Target: DUF306 domain-containing protein from Weeksellaceae (possibly one domain of it): MKKLFYITSIGILAAVSSCTSTANLGNVSKIGTQQPTLSNTRWEVMDNLQTNAKPYISFDPEKGMSGNAGCNKIFSQDIIIQSKQGDFSIKQIGSTRMACPSMDMKIEGNFIKILESADKYVVVKNTLELYKGNMLLMKFQKAN
Starting binder, a nanobody, with residues numbered sequentially along the chain: EVQLVESGGGLVQAGGSLRLSCVASGIILGDYTMAWYRQPPGNERDWVATINFFTIAYADSVKGRFTVSRDNAKNTLYLQMNSLEPEDTATYYCWDFNHDIWGQGTLVTVSS

Co-folded model of the target and the binder:
Amino acid sequence: MKKLFYITSIGILAAVSSCTSTANLGNVSKIGTQQPTLSNTRWEVMDNLQTNAKPYISFDPEKGMSGNAGCNKIFSQDIIIQSKQGDFSIKQIGSTRMACPSMDMKIEGNFIKILESADKYVVVKNTLELYKGNMLLMKFQKAN
Amino acid sequence: EVQLVESGGGLVQAGGSLRLSCVASGIILGDYTMAWYRQPPGNERDWVATINFFTIAYADSVKGRFTVSRDNAKNTLYLQMNSLEPEDTATYYCWDFNHDIWGQGTLVTVSS
């Protein structure tokens, strides 16, 4: 008495779709949660803009915010950054007044507008995200 | 006069696609922060996507399905919506963040 069963093993290939997140996703669920401090950190925009200088911001606990908006240097001592709920506020940003190409001046204006409008921040690994409400405004990469 | 006018909304079956357009007049959009928002029936406006000099970004609920883009020659912002779900039913608005100007909205209805 022979029962001949051959079992064809069909391997189930689990499609691991881990590679669909090509950046530019907001971390909205982390808005208003505790964040790392920004003291003594420097953050550069992630995009490769062709400006006179790469836009960046730095935070000093005594001197406030400083950076470059693409051509002109920027600074403010009117900052409130509170890690407990990721509160972010920069007001009264001053700048140098170098004559810059018109595109650099447009980039500078937008950069300053975003910085003064943001009200929350989120840090994930080496990325800083600035928000107005739930709206992601800008992403930065931590600079060494 | 500065205006933003959305179009391209309508009724679509779940799994379908739509492309929304937002045409601007009276300003040049190529340099400014623009956003898409949506307002589901009976709810507040929710952020959908941002585009500016520095960032293109999406809300978690639309990641991988929606794509924002801009055509500066046509002074137009786009939202390509794929794999639509009934939860995507909303009035969609474009917003010029820099000038604080909203469009009138376009209704998207996704039927199951």

Every structure and every effect on binding described here is computed by a structure prediction model; these are plausible estimates, and none has been measured.

What does the mutant T50A/N98F do, with one mutation in CDR2 and one in CDR3?

Prediction: deleterious, by a large margin. In the parent, T50's side chain hydrogen-bonds to the backbone of the target's L136 and touches M135. A50 keeps only the M135 contact. F98 now packs against the target's K113, which N98 merely grazes, but the binder's A35 loses M135 and W47 loses L136. A likely reason is that alanine has no side-chain group to make the lost hydrogen bond, though N98F may share the blame. The parent stays as it is.

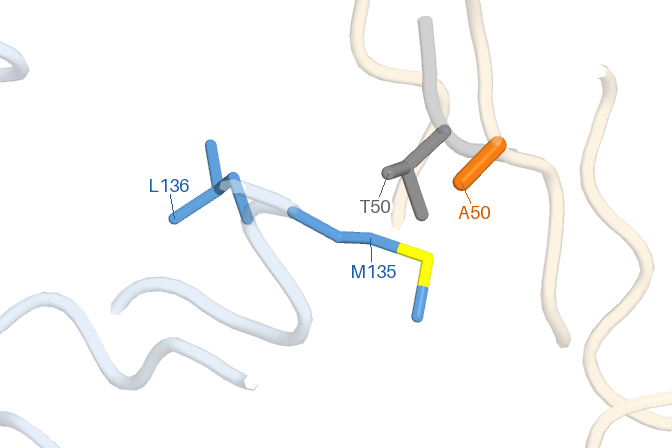
T50A near the target's M135 and L136, with the old side chain in gray, the new one in orange and target residues in blue. Dashes in these pictures mark polar contacts in a single prediction; a bond that most other predictions lack is treated as absent in the text.

How does T55Y/F97L, pairing a larger CDR2 side chain with a smaller CDR3 one, compare with the parent?

Prediction: affinity is much lower. T55 hydrogen-bonds to the backbone of the target's K139 and packs on that residue; Y55 instead bonds to and packs along L136, L137 and M138. F97 covers K113, S117, M135 and L137, while L97 keeps only S117 and L137. The whole pose moves, and F53 swaps K106 for L49. Tyrosine's bulk may force that shift, but the pair cannot be separated. The parent is kept.

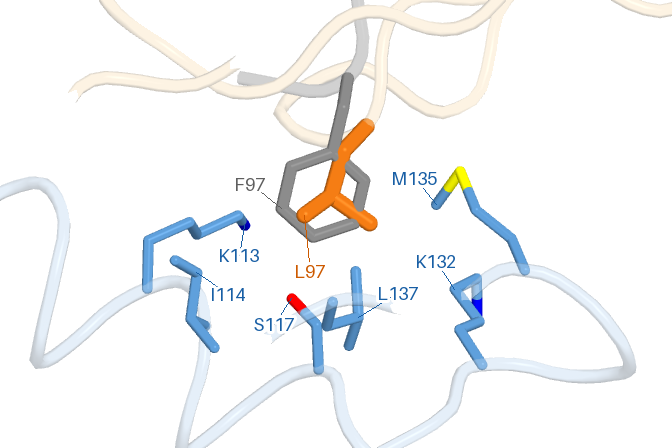
F97L beside the target's K113, I114, S117, K132, M135 and L137.

What if CDR1 loses a charge and CDR3 gains a hydroxyl, as in D31L/F97Y?

Prediction: the effect is negative. L31 packs on the target's M103 and K106, and its backbone hydrogen-bonds to N110, where D31 makes only slight contact. Y97 holds K113, M135 and L137 and adds a hydrogen bond to S117. These look like gains, so the contacts alone don't explain the result. One possible reason is that D31L removes a negative charge close to the positive K106. The parent remains unchanged.

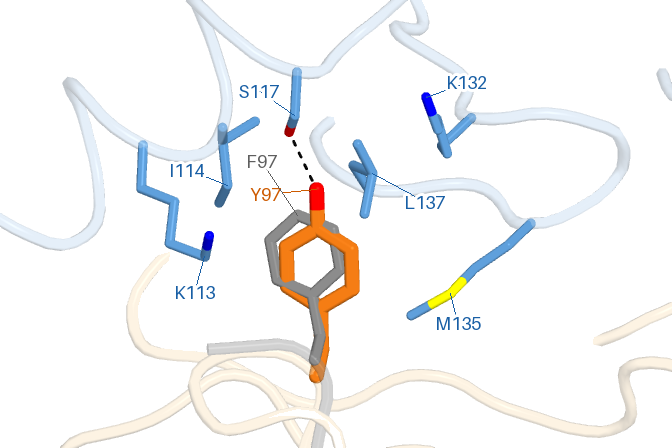
F97Y beside the target's K113, I114, S117, K132, M135 and L137.

Can leucine stand in for phenylalanine at two places at once, in F54L/F97L?

Prediction: strongly deleterious. F54, in CDR2, is buried among the target's V45, L49, I107, N110, F111, I114 and M138. L54 keeps V45, L49 and M138 and picks up D47, but loses the other four. L97 holds K113 and S117 without M135 or L137. The pose shifts too, and F53 gives up M103 and K106. Leucine is smaller and not aromatic, so it probably fills the F54 pocket less well; F97L may also contribute. The parent carries on.

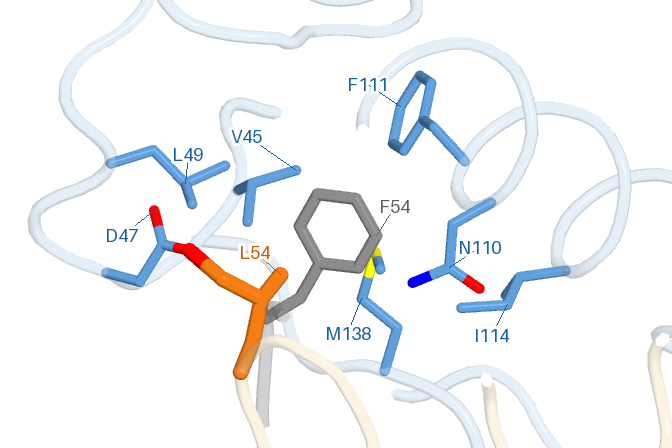
F54L among the target's V45, D47, L49, N110, F111, I114 and M138.

What follows when the small CDR2 residue A57 becomes serine alongside F97L, in the mutant A57S/F97L?

Prediction: affinity decreases, though less severely than for the previous mutant. S57 still packs on the target's L136, just as A57 does. L97 keeps K113 and S117 but drops M135 and L137. The smaller leucine may simply cover less of the target here, yet serine's added polarity beside L136 cannot be ruled out. The parent is retained.

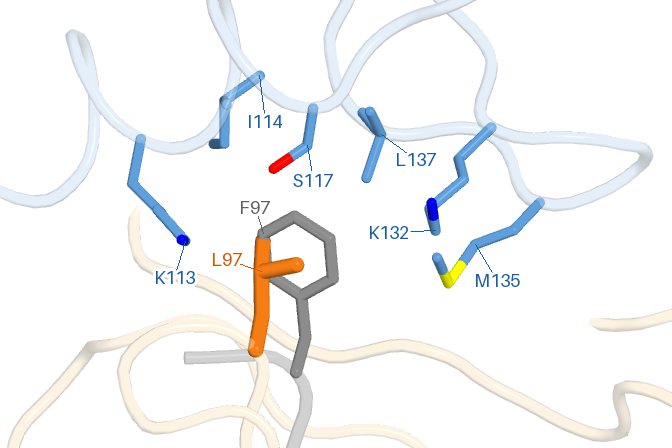
F97L, from the A57S/F97L mutant, beside the target's K113, I114, S117, K132, M135 and L137.

Does the binder need the hydroxyl of Y32 in CDR1 and the methyl of A57 in CDR2? The mutant Y32F/A57G removes both.

Prediction: neutral. F32 packs on the target's N110, which Y32 only brushes. G57 nearly lets go of L136, but the neighboring T55 now packs there. The new contacts may offset the loss, and nothing here suggests that the hydroxyl matters much. With no clear gain, the parent stays.

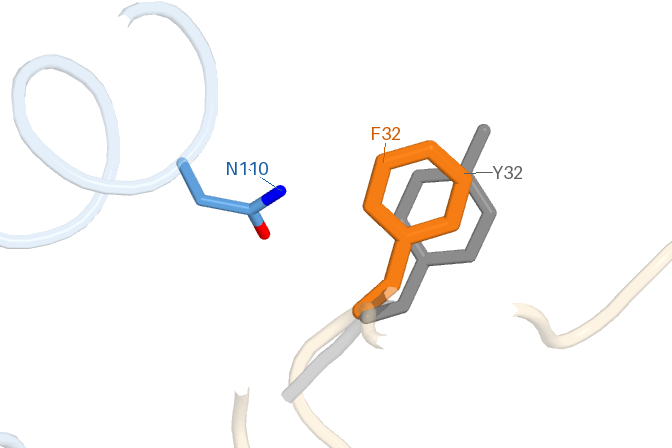
Y32F next to the target's N110.

How does the binder fare with D31E/N52L, which lengthens an acid in CDR1 and makes a CDR2 side chain greasy?

Prediction: affinity is much lower. The model finds no placement it trusts for this mutant, so there are no new contacts to compare. In the parent, N52's side chain hydrogen-bonds to the backbone of the target's L137, and D31 lightly touches N110. Leucine's side chain cannot form a hydrogen bond, which is a plausible cause, but D31E is untested alone. The parent stands.

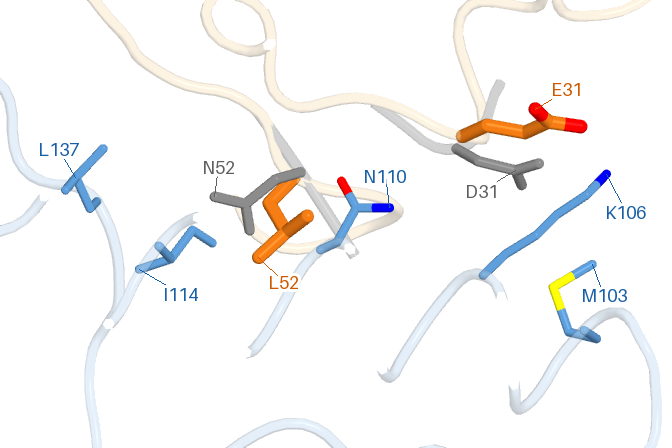
D31E and N52L laid onto the earlier design's pose, near the target's M103, K106, N110, I114 and L137.

Is a flexible methionine acceptable at F54, with tyrosine replacing W95 in CDR3, in the mutant F54M/W95Y?

Prediction: about as good as the parent. M54 holds the target's V45, F111 and M138 but loses L49, I107, N110 and I114. Y95 packs on M135, as W95 does. Methionine is long and nonpolar, which may let it serve in this greasy pocket; still, the contacts lost would suggest a worse result than the one predicted. The parent is not replaced.

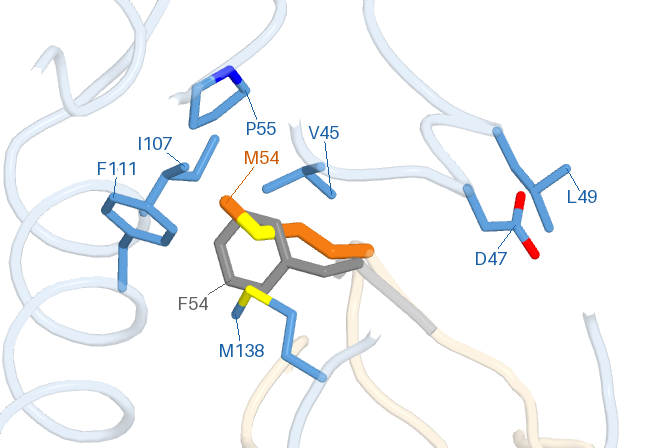
F54M among the target's V45, D47, L49, P55, I107, F111 and M138.

What does T55I/I56V do, with two neighboring CDR2 residues changed together?

Prediction: beneficial. T55's hydrogen bond to the backbone of the target's K139 disappears, but I55 packs on N24, L136, M138 and K139. The backbone of V56 hydrogen-bonds to N24, which I56 only skims, and A57 gains contact with N24. A larger nonpolar side chain at position 55 probably suits L136 and M138, though the two mutations are not separated. This mutant becomes the new parent, carrying I55 and V56.

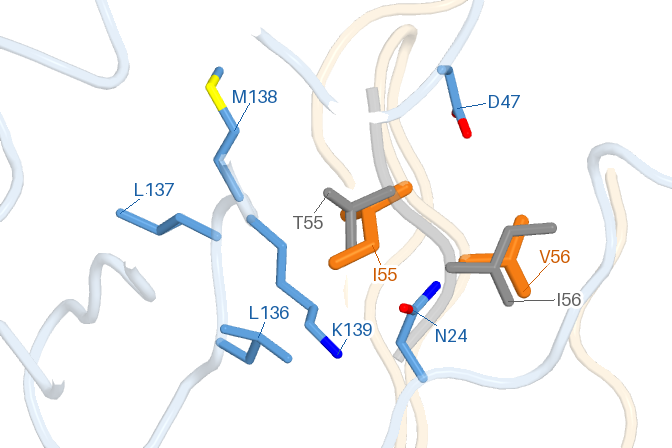
T55I and I56V beside the target's N24, D47, L136, L137, M138 and K139.

Starting from that parent, how does V56G/F97S behave, with both side chains cut down?

Prediction: the effect is negative. G56 keeps the backbone hydrogen bond to the target's N24. F97, which in this parent packs on K113, S117, K132, M135 and L137, becomes a serine with no lasting contact. A35 and Y37 lose M135 as well. D31 gains a salt bridge with K106, Y32 reaches K113 and N52 reaches I114, but these don't make up the difference. Serine is probably too small and polar to replace the phenylalanine. The parent with I55 and V56 stays.

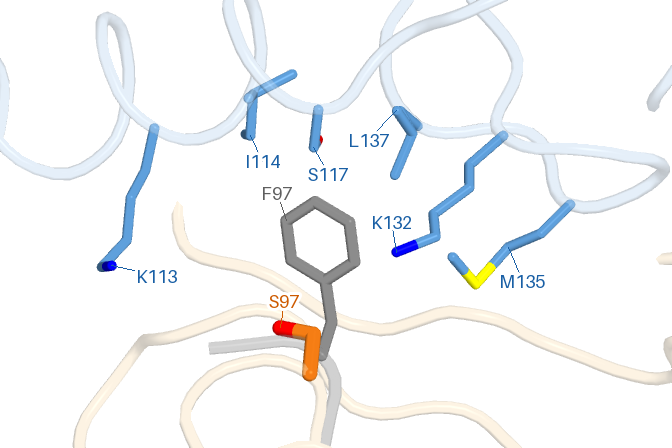
F97S beside the target's K113, I114, S117, K132, M135 and L137.

Could a greasy side chain replace T50, with W95 again becoming tyrosine, in T50I/W95Y?

Prediction: deleterious, and heavily so. I50 packs on the target's M135 and L137 but loses the hydrogen bond to the backbone of L136. Y95 no longer holds K132 or M135. A35 loses M135, W47 loses L136, and I55 trades K139 for L137. Isoleucine's side chain cannot hydrogen-bond, a likely reason given that T50A also fared badly, but W95Y may add to the harm. The parent is unchanged.

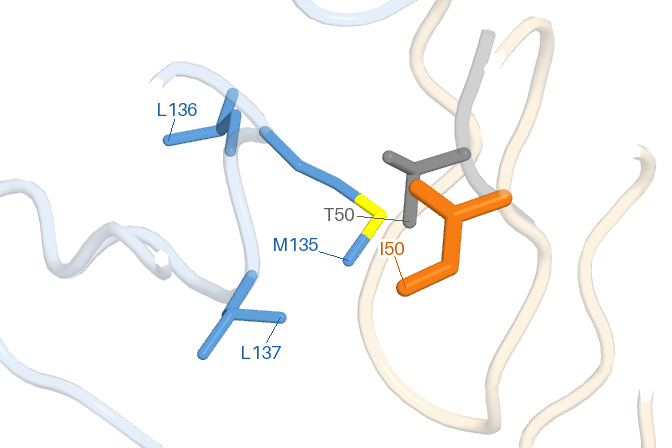
T50I near the target's M135, L136 and L137.

What do two lysines do in place of aromatic residues, one in CDR1 and one in CDR2, in Y32K/F53K?

Prediction: affinity falls sharply. F53 packs on the target's M103, K106, I107 and N110; K53 touches only L49 and I107. K32 brushes N110, where Y32 packs in this parent. The new positive charges probably sit poorly near the positive K106, and the aromatic surface is gone as well. The parent is kept.

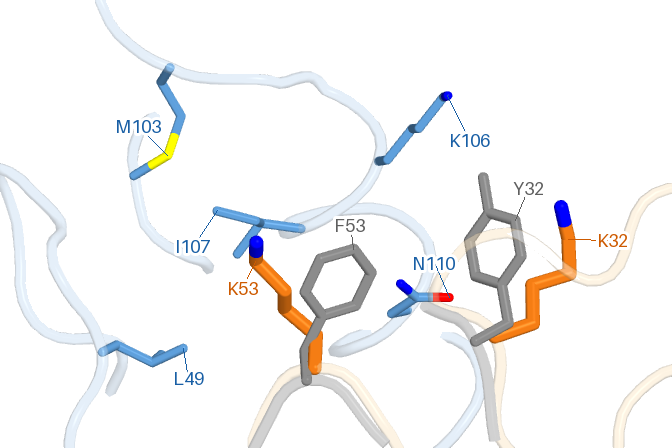
Y32K and F53K near the target's L49, M103, K106, I107 and N110.

What happens when F97L returns in the current parent, joined by the CDR1 mutation I28N?

Prediction: affinity is higher. Neither I28 nor N28 has a lasting contact with the target. L97 keeps S117 and K132 but gives up K113, M135 and L137. Elsewhere, D31 packs on K106 and forms a salt bridge with it, and F53's backbone hydrogen-bonds to N110, while Y32 loses N110. The new pairing of opposite charges may help, but the contacts don't show which mutation is responsible. This mutant becomes the parent, adding N28 and L97 to I55 and V56.

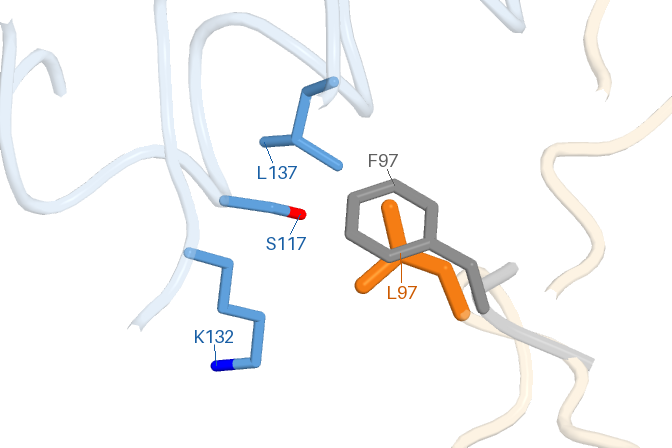
F97L near the target's S117, K132 and L137, with the old binder laid onto the new pose.

Would a longer polar side chain suit T33 in CDR1, with V56 also made polar, in T33Q/V56N?

Prediction: deleterious. Q33 keeps T33's hydrogen bond to the target's N110 and also packs on N110 and I114. N56 grazes N24, whereas V56 grazes A23. The backbone hydrogen bond to N110 passes from F53 to D31. These contacts offer no clear reason for the drop. The parent remains.

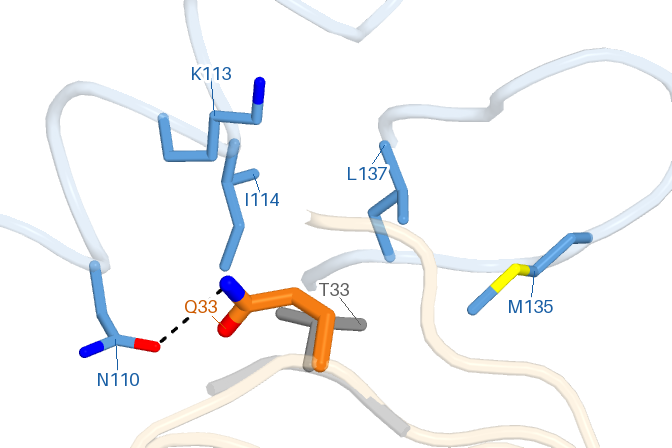
T33Q near the target's N110, K113, I114, M135 and L137.

What if D31 loses its charge but little of its size, and position 56 returns to isoleucine, in D31N/V56I?

Prediction: affinity is lower. N31 only brushes the target's N110, and D31's packing and salt bridge with K106 are gone. I56 makes no lasting contact. Y32 regains N110 and I55 reaches L137, but I55 loses K139 and N98 loses K113. Asparagine is neutral, so the missing charge pair is a reasonable suspect, with V56I as a possible accomplice. The parent holds its place.

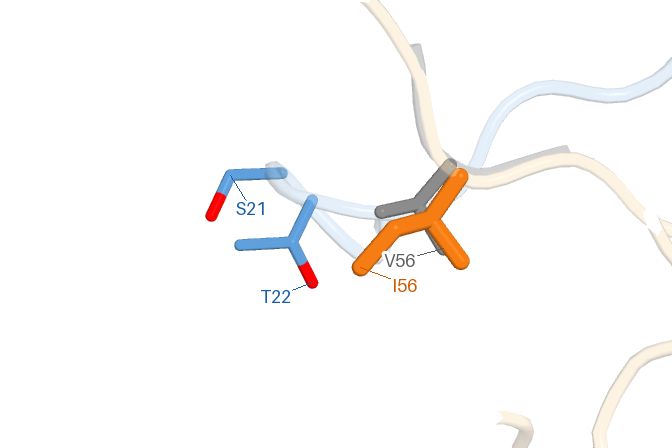
V56I near the target's S21 and T22.

How does Y58E/W95F turn out, with an acid entering CDR2 and a smaller aromatic entering CDR3?

Prediction: neutral. Yet much changes: the pose shifts, the backbone pairing between Y58 and the target's N24 is lost, and F95 has no lasting contact where W95 packs on K132 and M135. T50 loses M135, A57 loses L136, and I55 exchanges K139 for L137. The contacts don't explain why the prediction holds level. The parent is not replaced.

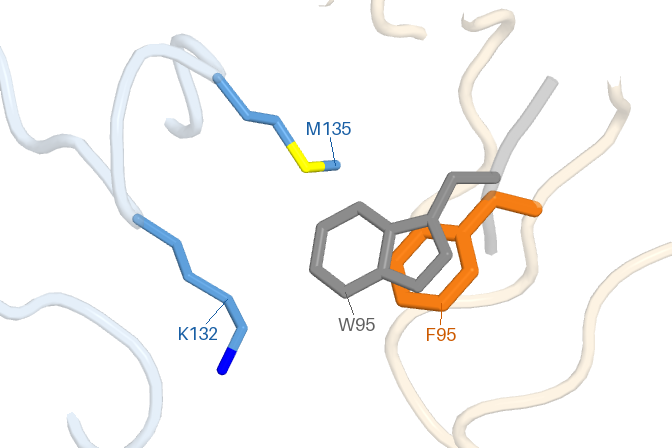
W95F near the target's K132 and M135.

Can valine serve at both D31 and A35 in CDR1, as in D31V/A35V?

Prediction: the effect is negative. V31 still packs on the target's K106 but has no charge for the salt bridge. V35 packs on M135 as A35 does, while T50 loses its contact there. The lost charge pair is a likely reason, although the bulkier V35 could also disturb its surroundings. The parent stays.

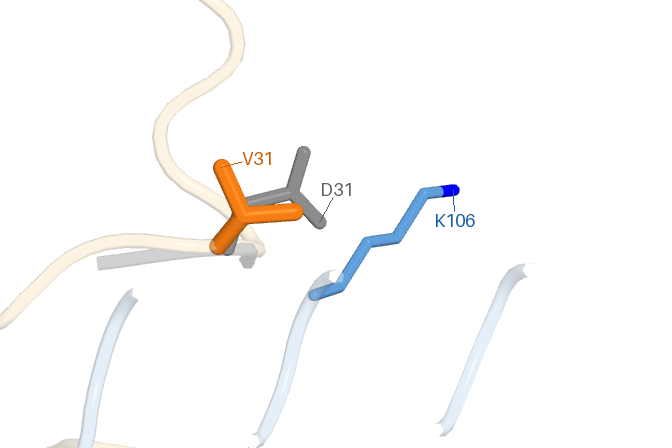
D31V near the target's K106.

The overall best is therefore the parent carrying I28N, T55I, I56V and F97L, with predicted affinity much higher than the starting design's: EVQLVESGGGLVQAGGSLRLSCVASGINLGDYTMAWYRQPPGNERDWVATINFFIVAYADSVKGRFTVSRDNAKNTLYLQMNSLEPEDTATYYCWDLNHDIWGQGTLVTVSS

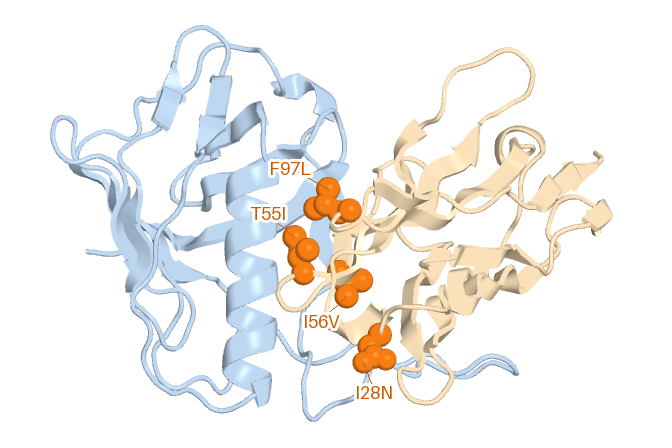
The whole final complex, with the target in pale blue, the binder in pale orange and the side chains that differ from the start as orange spheres.

What does this target want from a binder? The predictions favor a CDR2 that does most of the work. Position 50 wants a side chain that can hydrogen-bond to the backbone of the target's L136; both nonpolar replacements come with large losses. N52 appears to play a similar role at L137, on the evidence of one paired mutant. F53 and F54 cover a greasy patch around I107, where lysine at 53 looks unwelcome. At 54, methionine seems tolerable and leucine doubtful. Position 55 favors a nonpolar isoleucine over L136 and M138, probably with valine beside it at 56.

In CDR1, an aspartate at 31 suits the positive K106, and every mutant that replaces it is predicted to be worse, though always with a second mutation present. In CDR3, position 97 depends on context: leucine accompanies losses in the starting background and a gain beside I55, V56 and N28, while serine looks too small. W95 seems replaceable by another aromatic in some settings. What to avoid, then, is extra positive charge near K106, and the loss of side-chain hydrogen bonds to the target's exposed backbone.